Shaping a minibinder against a cupin domain protein

A phenylalanine lies on a strand of the target, a cupin domain-containing protein from Enterobacteriaceae, offering its flat ring to an 89-residue minibinder. Every structure and binding effect described here comes from computation, with none measured in an experiment.

Target sequence: APGARTVFDAQQTMLVEPVFPWDEQLRFDMFAVTLAPGAQSDSTPHERGVTEHVVVIEGELELQTDGVWRRLGPGEGLKFAGDRPHAYRNATSLPVRFHSLIHYPSP

Starting binder: GPDYVFLTVSFDKDGRPKRTPEPTVVEAEVDDDDGLSDAVDQVIDPDDGSASATYIVKASVADRLRLALINKVTAADGTASVLTVFTRR

That ring is the target's Phe31, and the binder initially meets it with Ala68, Leu69, Val85 and Thr87, from its fifth and sixth strands. The fifth strand also pairs, backbone to backbone, with target Gln40, Asp42 and Thr44. Each step makes replacements in the baseline, the best binder so far.

Is A68S with L69F and V82M a neutral change for binding? Binder Ala68 rests on target Phe31, Leu69 meets target Val16 and Phe31, and Val82 grazes target Phe8.

Prediction: Yes, roughly neutral, so the baseline stays. Ser68 hydrogen-bonds to target Asp29 and Tyr104, and Phe69 additionally reaches target His46 and Ile102, while binder Phe11 leaves target Thr44. New contacts need not add up to a gain.

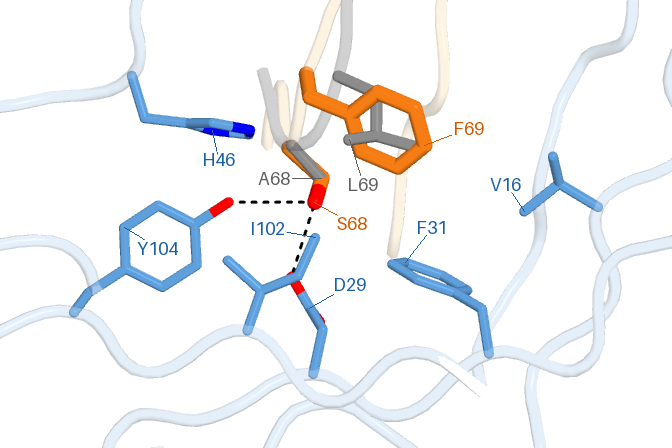
L69F and A68S are shown with old side chains gray, new ones orange and target residues blue, including Val16, Asp29, Phe31 and Tyr104. Dashes in these pictures mark polar contacts in a single prediction; some don't hold up in repeat predictions, and the text doesn't count them.

How do P17A, A39P and I70A affect recognition of the target? Loop residue Pro17 brushes target Thr44, Ala39 has no stable contact, and Ile70 meets Thr44 through both packing and backbone hydrogen bonds.

Prediction: Recognition improves, and all three are kept. Ala70 retains the backbone bonds while Ala17 settles against target Thr44. A large side chain at 70 seems unnecessary for strand pairing, though no replacement can be credited alone.

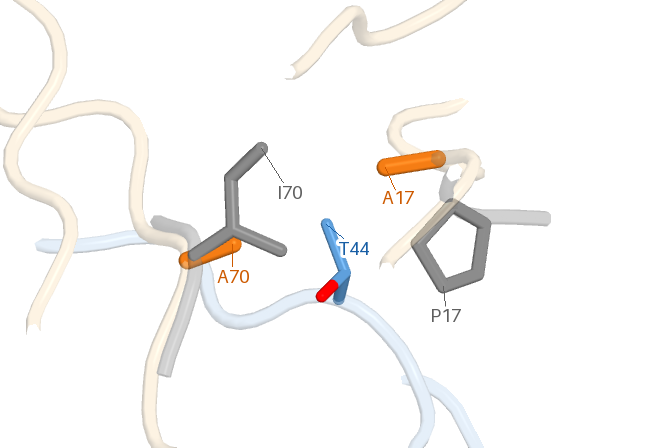
I70A and P17A appear beside target Thr44.

How does K72M compare with the baseline in affinity? Binder Lys72, on the fifth strand, pairs its backbone with target Asp42.

Prediction: It outperforms the baseline and replaces it. Met72 makes the same backbone bond. Elsewhere, binder Leu36 gains target Arg5 and Val7, while some contacts with target Asp9 and Thr44 lapse. The contacts at 72 itself do not explain the gain.

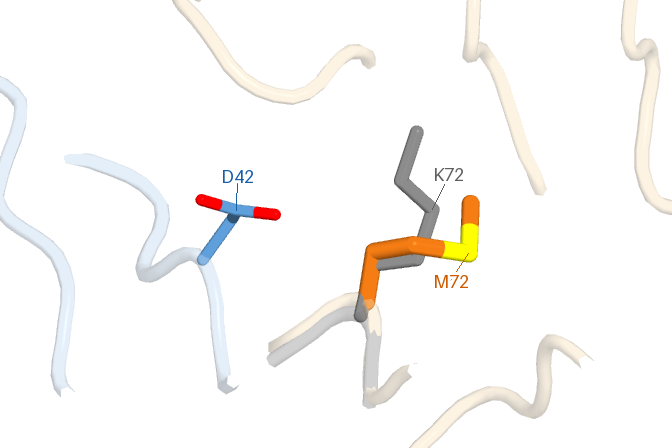
K72M is drawn with target Asp42.

Would A53Y, Y55Q and R66M disrupt binding? On the fourth strand, Ala53 has no lasting contact and Tyr55 touches target Val7. On the fifth, Arg66 lies against target Trp22 and Tyr104, hydrogen-bonds to that tyrosine and forms a salt bridge with target Asp29.

Prediction: Yes, severely, and the baseline stands. Met66 holds none of those partners, and Gln55 loses target Val7. Methionine lacks arginine's charge and hydrogen-bond donors, which probably accounts for part of the loss.

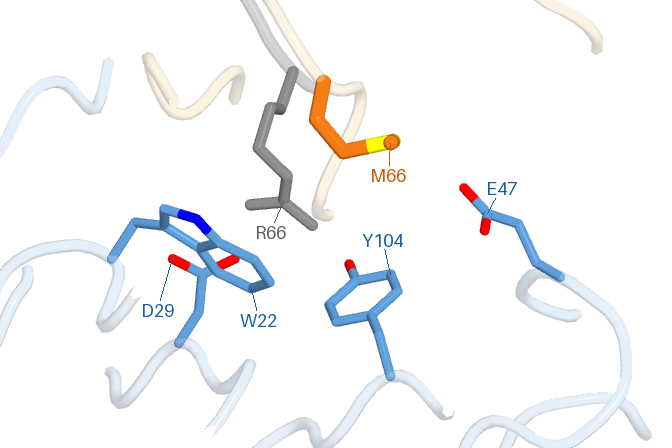
R66M is shown among target Trp22, Asp29, Glu47 and Tyr104.

Are K13L, S37Q and A68W neutral together? In the binder's loops, Lys13 touches target Asp42 and Ser37 skims target Arg5 and Val7. Ala68 meets target Phe31 and makes a backbone hydrogen bond to target His46.

Prediction: No, they are highly detrimental and are dropped. No reliable bound arrangement emerges, so there are no new contacts to read. Tryptophan may be too large for a place that accommodates alanine or serine.

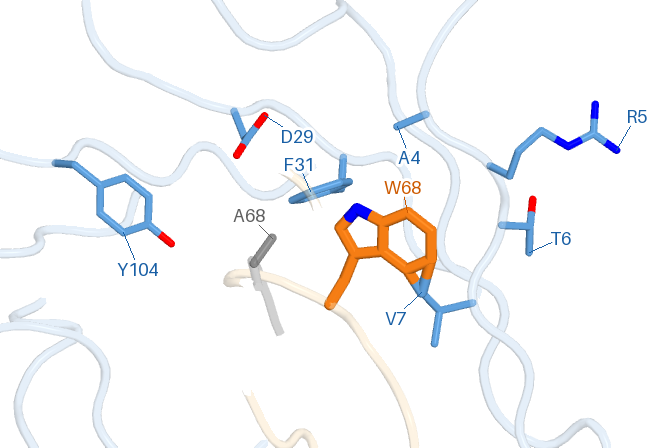
A68W appears with target residues including Asp29, Phe31 and Tyr104.

What do D33Q, S81G and L83M do to recognition? Loop residue Asp33 has no regular partner. On the sixth strand, Ser81 grazes target Asp9 and Leu83 nestles against target Met14 and Val16.

Prediction: Recognition suffers greatly, and the baseline stays. The binder shifts, Met83 only brushes target Ala4 and Arg5, and binder Asp34 loses its salt bridge to that arginine. Lost leucine packing or a strand loosened by glycine could be responsible.

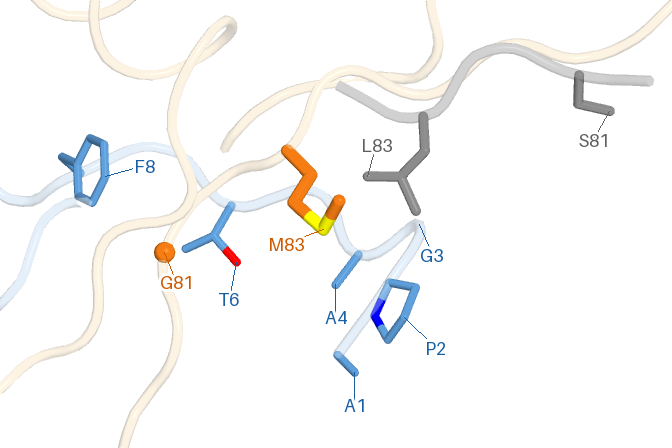
L83M and S81G are shown near target Ala4, Thr6 and Phe8, with the old binder overlaid on the new pose.

How does the R16D, L83Y and F86Y variant compare in affinity? Loop residue Arg16 touches target Glu47, Leu83 meets target Met14 and Val16, and Phe86 pairs its backbone with target Arg5.

Prediction: It falls far short of the baseline and is discarded, with no dependable placement on the target. Aspartate may repel target Glu47, and tyrosine may fit poorly in leucine's nonpolar space.

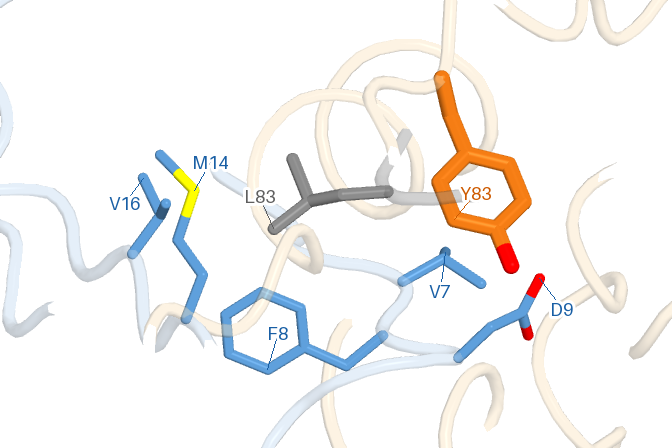
L83Y is overlaid on the earlier pose near target Phe8, Met14 and Val16.

Would R19L, D34T and L69M disrupt binding? Second-strand Arg19 has no stable contact, loop residue Asp34 forms a salt bridge with target Arg5, and Leu69 covers target Val16 and Phe31.

Prediction: No, they enhance binding and enter the baseline. Thr34 still touches target Arg5 without the salt bridge, and Met69 keeps both hydrophobic partners. Flexible methionine may fit this patch better, but the contacts do not reveal which replacement helps.

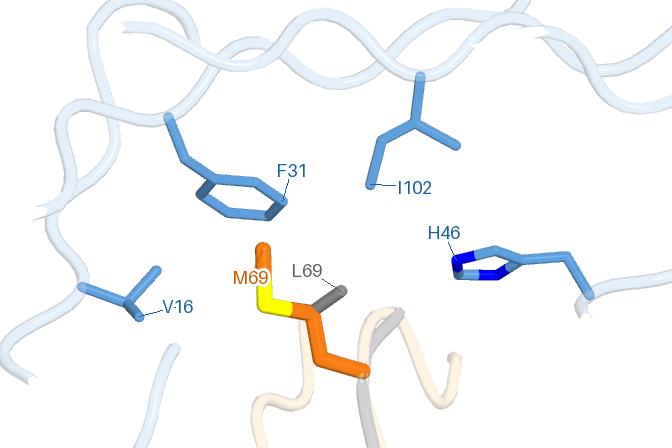
L69M is drawn among target Val16, Phe31, His46 and Ile102.

Is F11L with A68L and R89K neutral? First-strand Phe11 leans on target Thr44, Ala68 meets target Phe31, and terminal Arg89 just reaches target Glu24.

Prediction: No, it is detrimental and is set aside. Leu11 keeps its partner, and Leu68 makes a backbone bond to target His46 but leaves Phe31. Binder Met69 loses target Val16 and Phe31, and Arg66 loses target Trp22, suggesting that bulk at 68 displaces its neighbours.

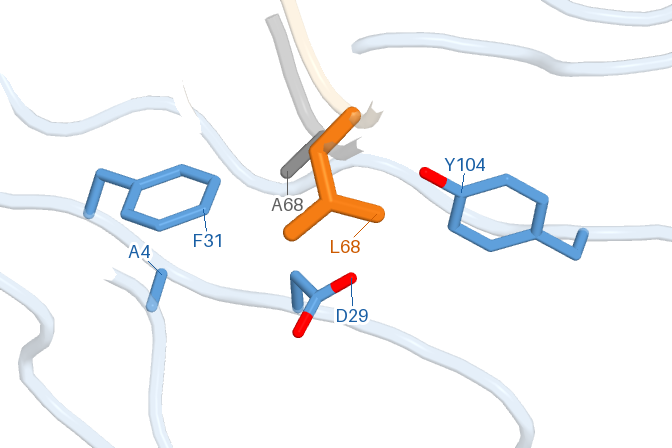
A68L appears with target Ala4, Asp29, Phe31 and Tyr104.

How does A17L alone affect recognition? Binder Ala17 now makes only glancing contact with target Thr44.

Prediction: Recognition suffers, so alanine stays. Leu17 finds no lasting contact. This loop position seems to suit a small residue, although so faint a lost contact hardly explains the decline.

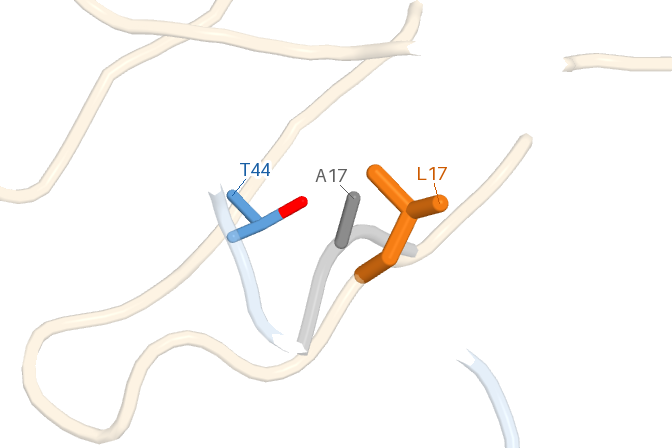
A17L is shown near target Thr44.

Where does the R66L, A75G and R88N variant stand in affinity? Arg66 engages target Trp22, Asp29 and Tyr104. Fifth-strand Ala75 skims target Thr13, Gly38 and Ala39, and sixth-strand Arg88 touches target Ala4.

Prediction: It falls far below the baseline and is dropped. The binder shifts, Leu66 loses all of arginine's partners, and Gly75 and Asn88 make only faint contacts. Again, a nonpolar residue at 66 appears unable to stand in for the charged one.

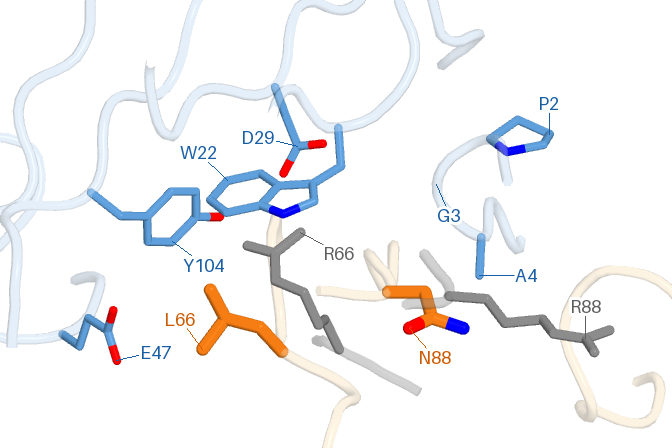
R88N and R66L are drawn with target residues including Ala4, Trp22, Asp29 and Tyr104.

Would P39E, A75L and A76V disrupt binding? Loop residue Pro39 has no regular partner, Ala75 lightly meets target Thr13, Gly38 and Ala39, and Ala76, in the following loop, rests on target Gly38.

Prediction: Yes, severely, and none is kept. No trustworthy complex emerges. Alanines can approach the target's backbone closely, so larger, branched side chains may crowd this end of the strand.

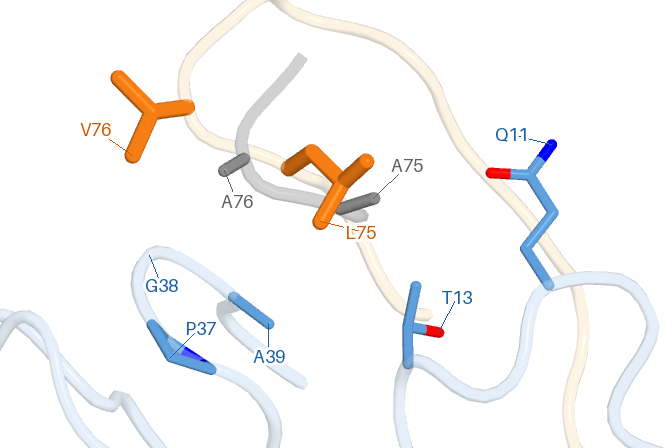
A75L and A76V appear near target Thr13, Pro37, Gly38 and Ala39.

Are G15P, L36R and Y55L neutral for binding? Loop residue Gly15 brushes target Thr44 and Pro45, while binder Leu36 and Tyr55 have no stable contacts in this baseline.

Prediction: No, they are detrimental and are left behind. Arg36 reaches target Val7, but Pro15 and Leu55 hold nothing, and binder Thr34 loses target Arg5. Proline may restrict a loop that benefits from glycine's freedom.

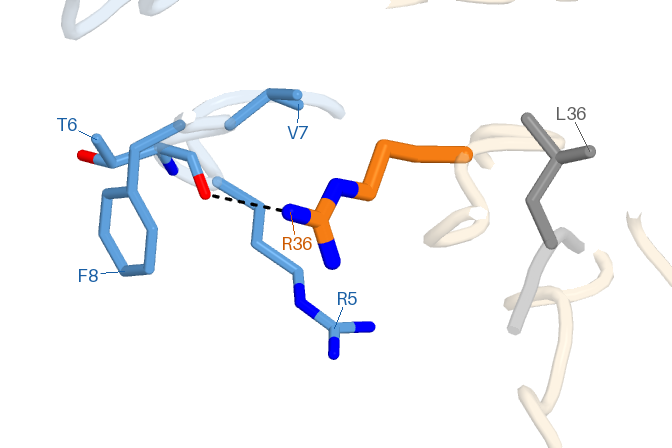
L36R is shown beside target Arg5, Thr6, Val7 and Phe8, with the old binder overlaid on the new pose.

What happens to recognition with L67A, V73R and T87K? On the binder's strands, Leu67 grazes target Tyr104, Val73 lies against target Thr13 and Met14, and Thr87 meets target Phe31.

Prediction: Recognition suffers greatly, and the baseline stands. The variant has no convincing bound position. Placing two long, charged side chains against largely nonpolar surface is a plausible cause, since burying a charge strips away its water.

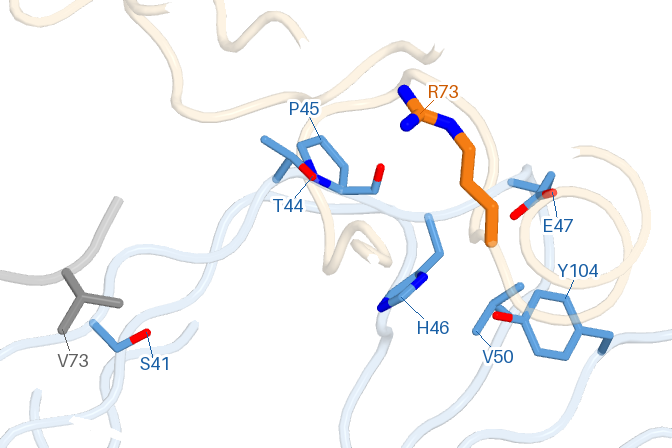
V73R is overlaid on the earlier pose, with target residues including Ser41, Thr44 and His46.

How does the R16E, L65E and A76R variant compare in affinity? Arg16 lightly touches target Pro45, fifth-strand Leu65 skims target Ala4, and Ala76 sits against target Gly38.

Prediction: It falls far short of the baseline and is discarded. Glu65 gains a salt bridge to target Arg5, Arg76 retains target Gly38, and Glu16 has no stable partner. These contacts do not explain so large a loss, though negative charge near target Glu47 may contribute.

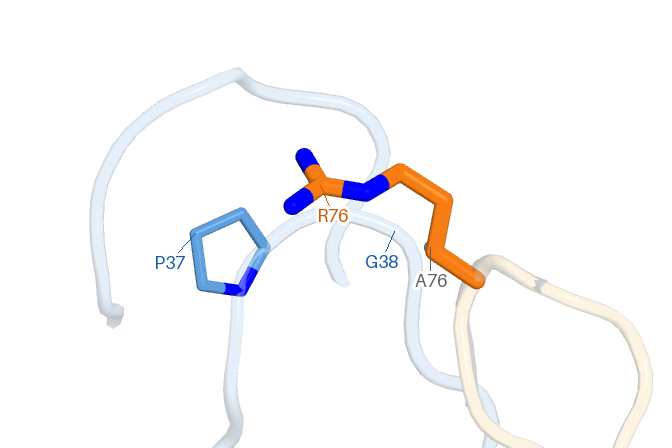
A76R is drawn beside target Pro37 and Gly38.

Would R16Q, A17L and M72G disrupt binding? Binder Arg16 and Ala17 brush target Pro45 and Thr44 respectively, and Met72 pairs its backbone with target Asp42.

Prediction: Yes, binding weakens, and the baseline stays. Gln16 loses contact, Leu17 still grazes target Thr44, and Gly72 keeps the backbone bond. A17L is already unfavorable alone, and glycine may also make the paired strand less stable.

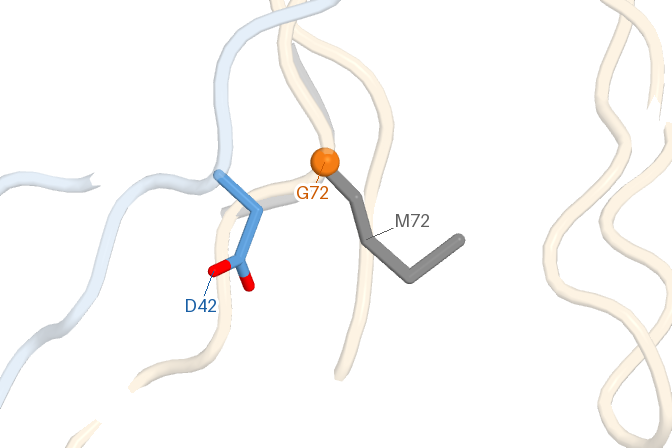
M72G appears with target Asp42.

Is S37A with L83Q and R88K neutral? Ser37 has no lasting contact, Leu83 now lies against target Val7 and Met14, and Arg88 touches target Ala4.

Prediction: No, it is highly detrimental and is dropped. Gln83 meets target Thr6 and Met14 and hydrogen-bonds to the latter's backbone, while Ala37 and Lys88 make only slight contacts. Binder Asn71 loses its packing against target Asp42 and Ser43. A polar residue at 83 probably suits this hydrophobic spot poorly, despite the added bond.

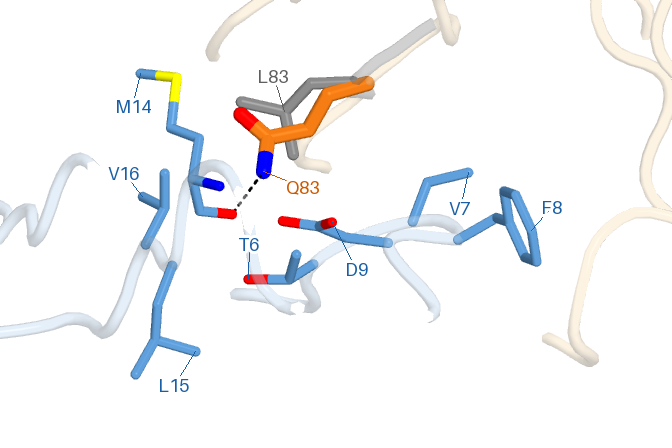
L83Q is shown among target residues including Thr6, Val7, Met14 and Val16.

How do L36A, Y55H and M72K affect recognition? Binder Leu36 and Tyr55 have no regular partners, and Met72 bonds through its backbone to target Asp42.

Prediction: Recognition improves, and all three join the baseline. Ala36 and His55 remain unengaged, and Lys72 keeps the backbone bond. Binder Arg16 gains target His46, and binder Asp31 gains target Arg5, so the benefit may be indirect. Lysine's return alongside other replacements does not show that it beats methionine.

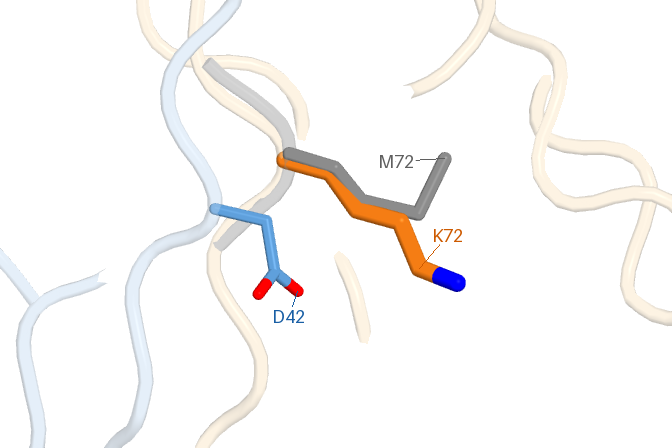
M72K is drawn beside target Asp42.

How does V43D compare with the baseline in affinity? Val43, on the binder's third strand, makes no consistent contact with the target.

Prediction: It matches the baseline closely and is not adopted. Asp43 is equally unengaged, which probably explains the tolerance, although binder Val73 picks up target Asp9.

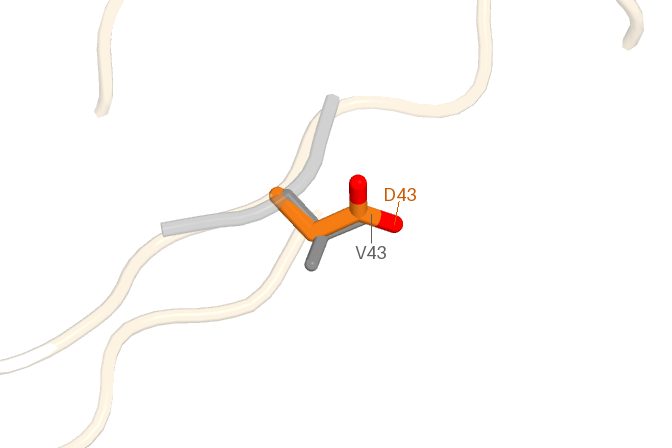
V43D is shown with no target residue near enough to draw.

The best design overall is the one formed by L36A, Y55H and M72K, and it is predicted to bind far better than the start. It carries P17A, R19L, D34T, L36A, A39P, Y55H, L69M and I70A, with lysine restored at 72.

Final binder: GPDYVFLTVSFDKDGRAKLTPEPTVVEAEVDDDTGASDPVDQVIDPDDGSASATHIVKASVADRLRLAMANKVTAADGTASVLTVFTRR

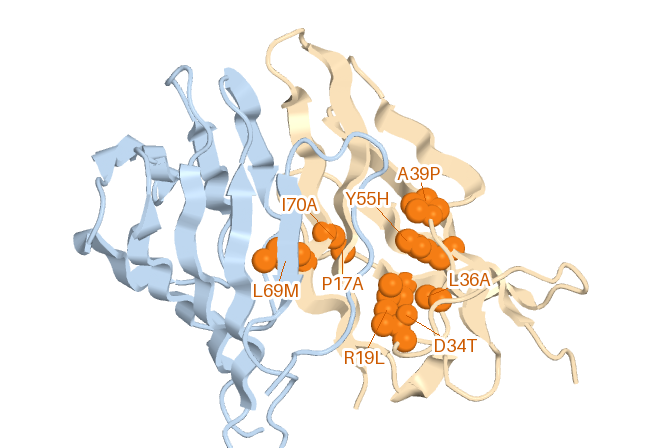
The final complex shows the target in pale blue and the binder in pale orange, with side chains that differ from the start as orange spheres.

The predictions favor a binder strand whose positions 70, 72 and 74 pair with the backbone of target Thr44, Asp42 and Gln40, while binder Asn71 hydrogen-bonds to target Ser41 and Ser43. Alanine suffices at 70, and lysine or methionine serves at 72. Beside this strand they favor uncharged, mostly hydrophobic packing: Met69 and Val85 on target Val16 and Phe31, Ala68 and Thr87 on the same ring, and Val73 and Leu83 on target Met14.

Around that core, they favor Arg66 against target Trp22, Asp29 and Tyr104, and complementary loop charges, with binder Arg16, Asp31 and Arg89 meeting target Glu47, Arg5 and Glu24 respectively. They disfavor bulk at binder positions 17, 68, 75 and 76, a nonpolar residue at 66, an acid at 16, positive charges at 73 and 87, and replacing Leu83. Apart from the one at position 17, these cautions are inferred from replacements made in groups.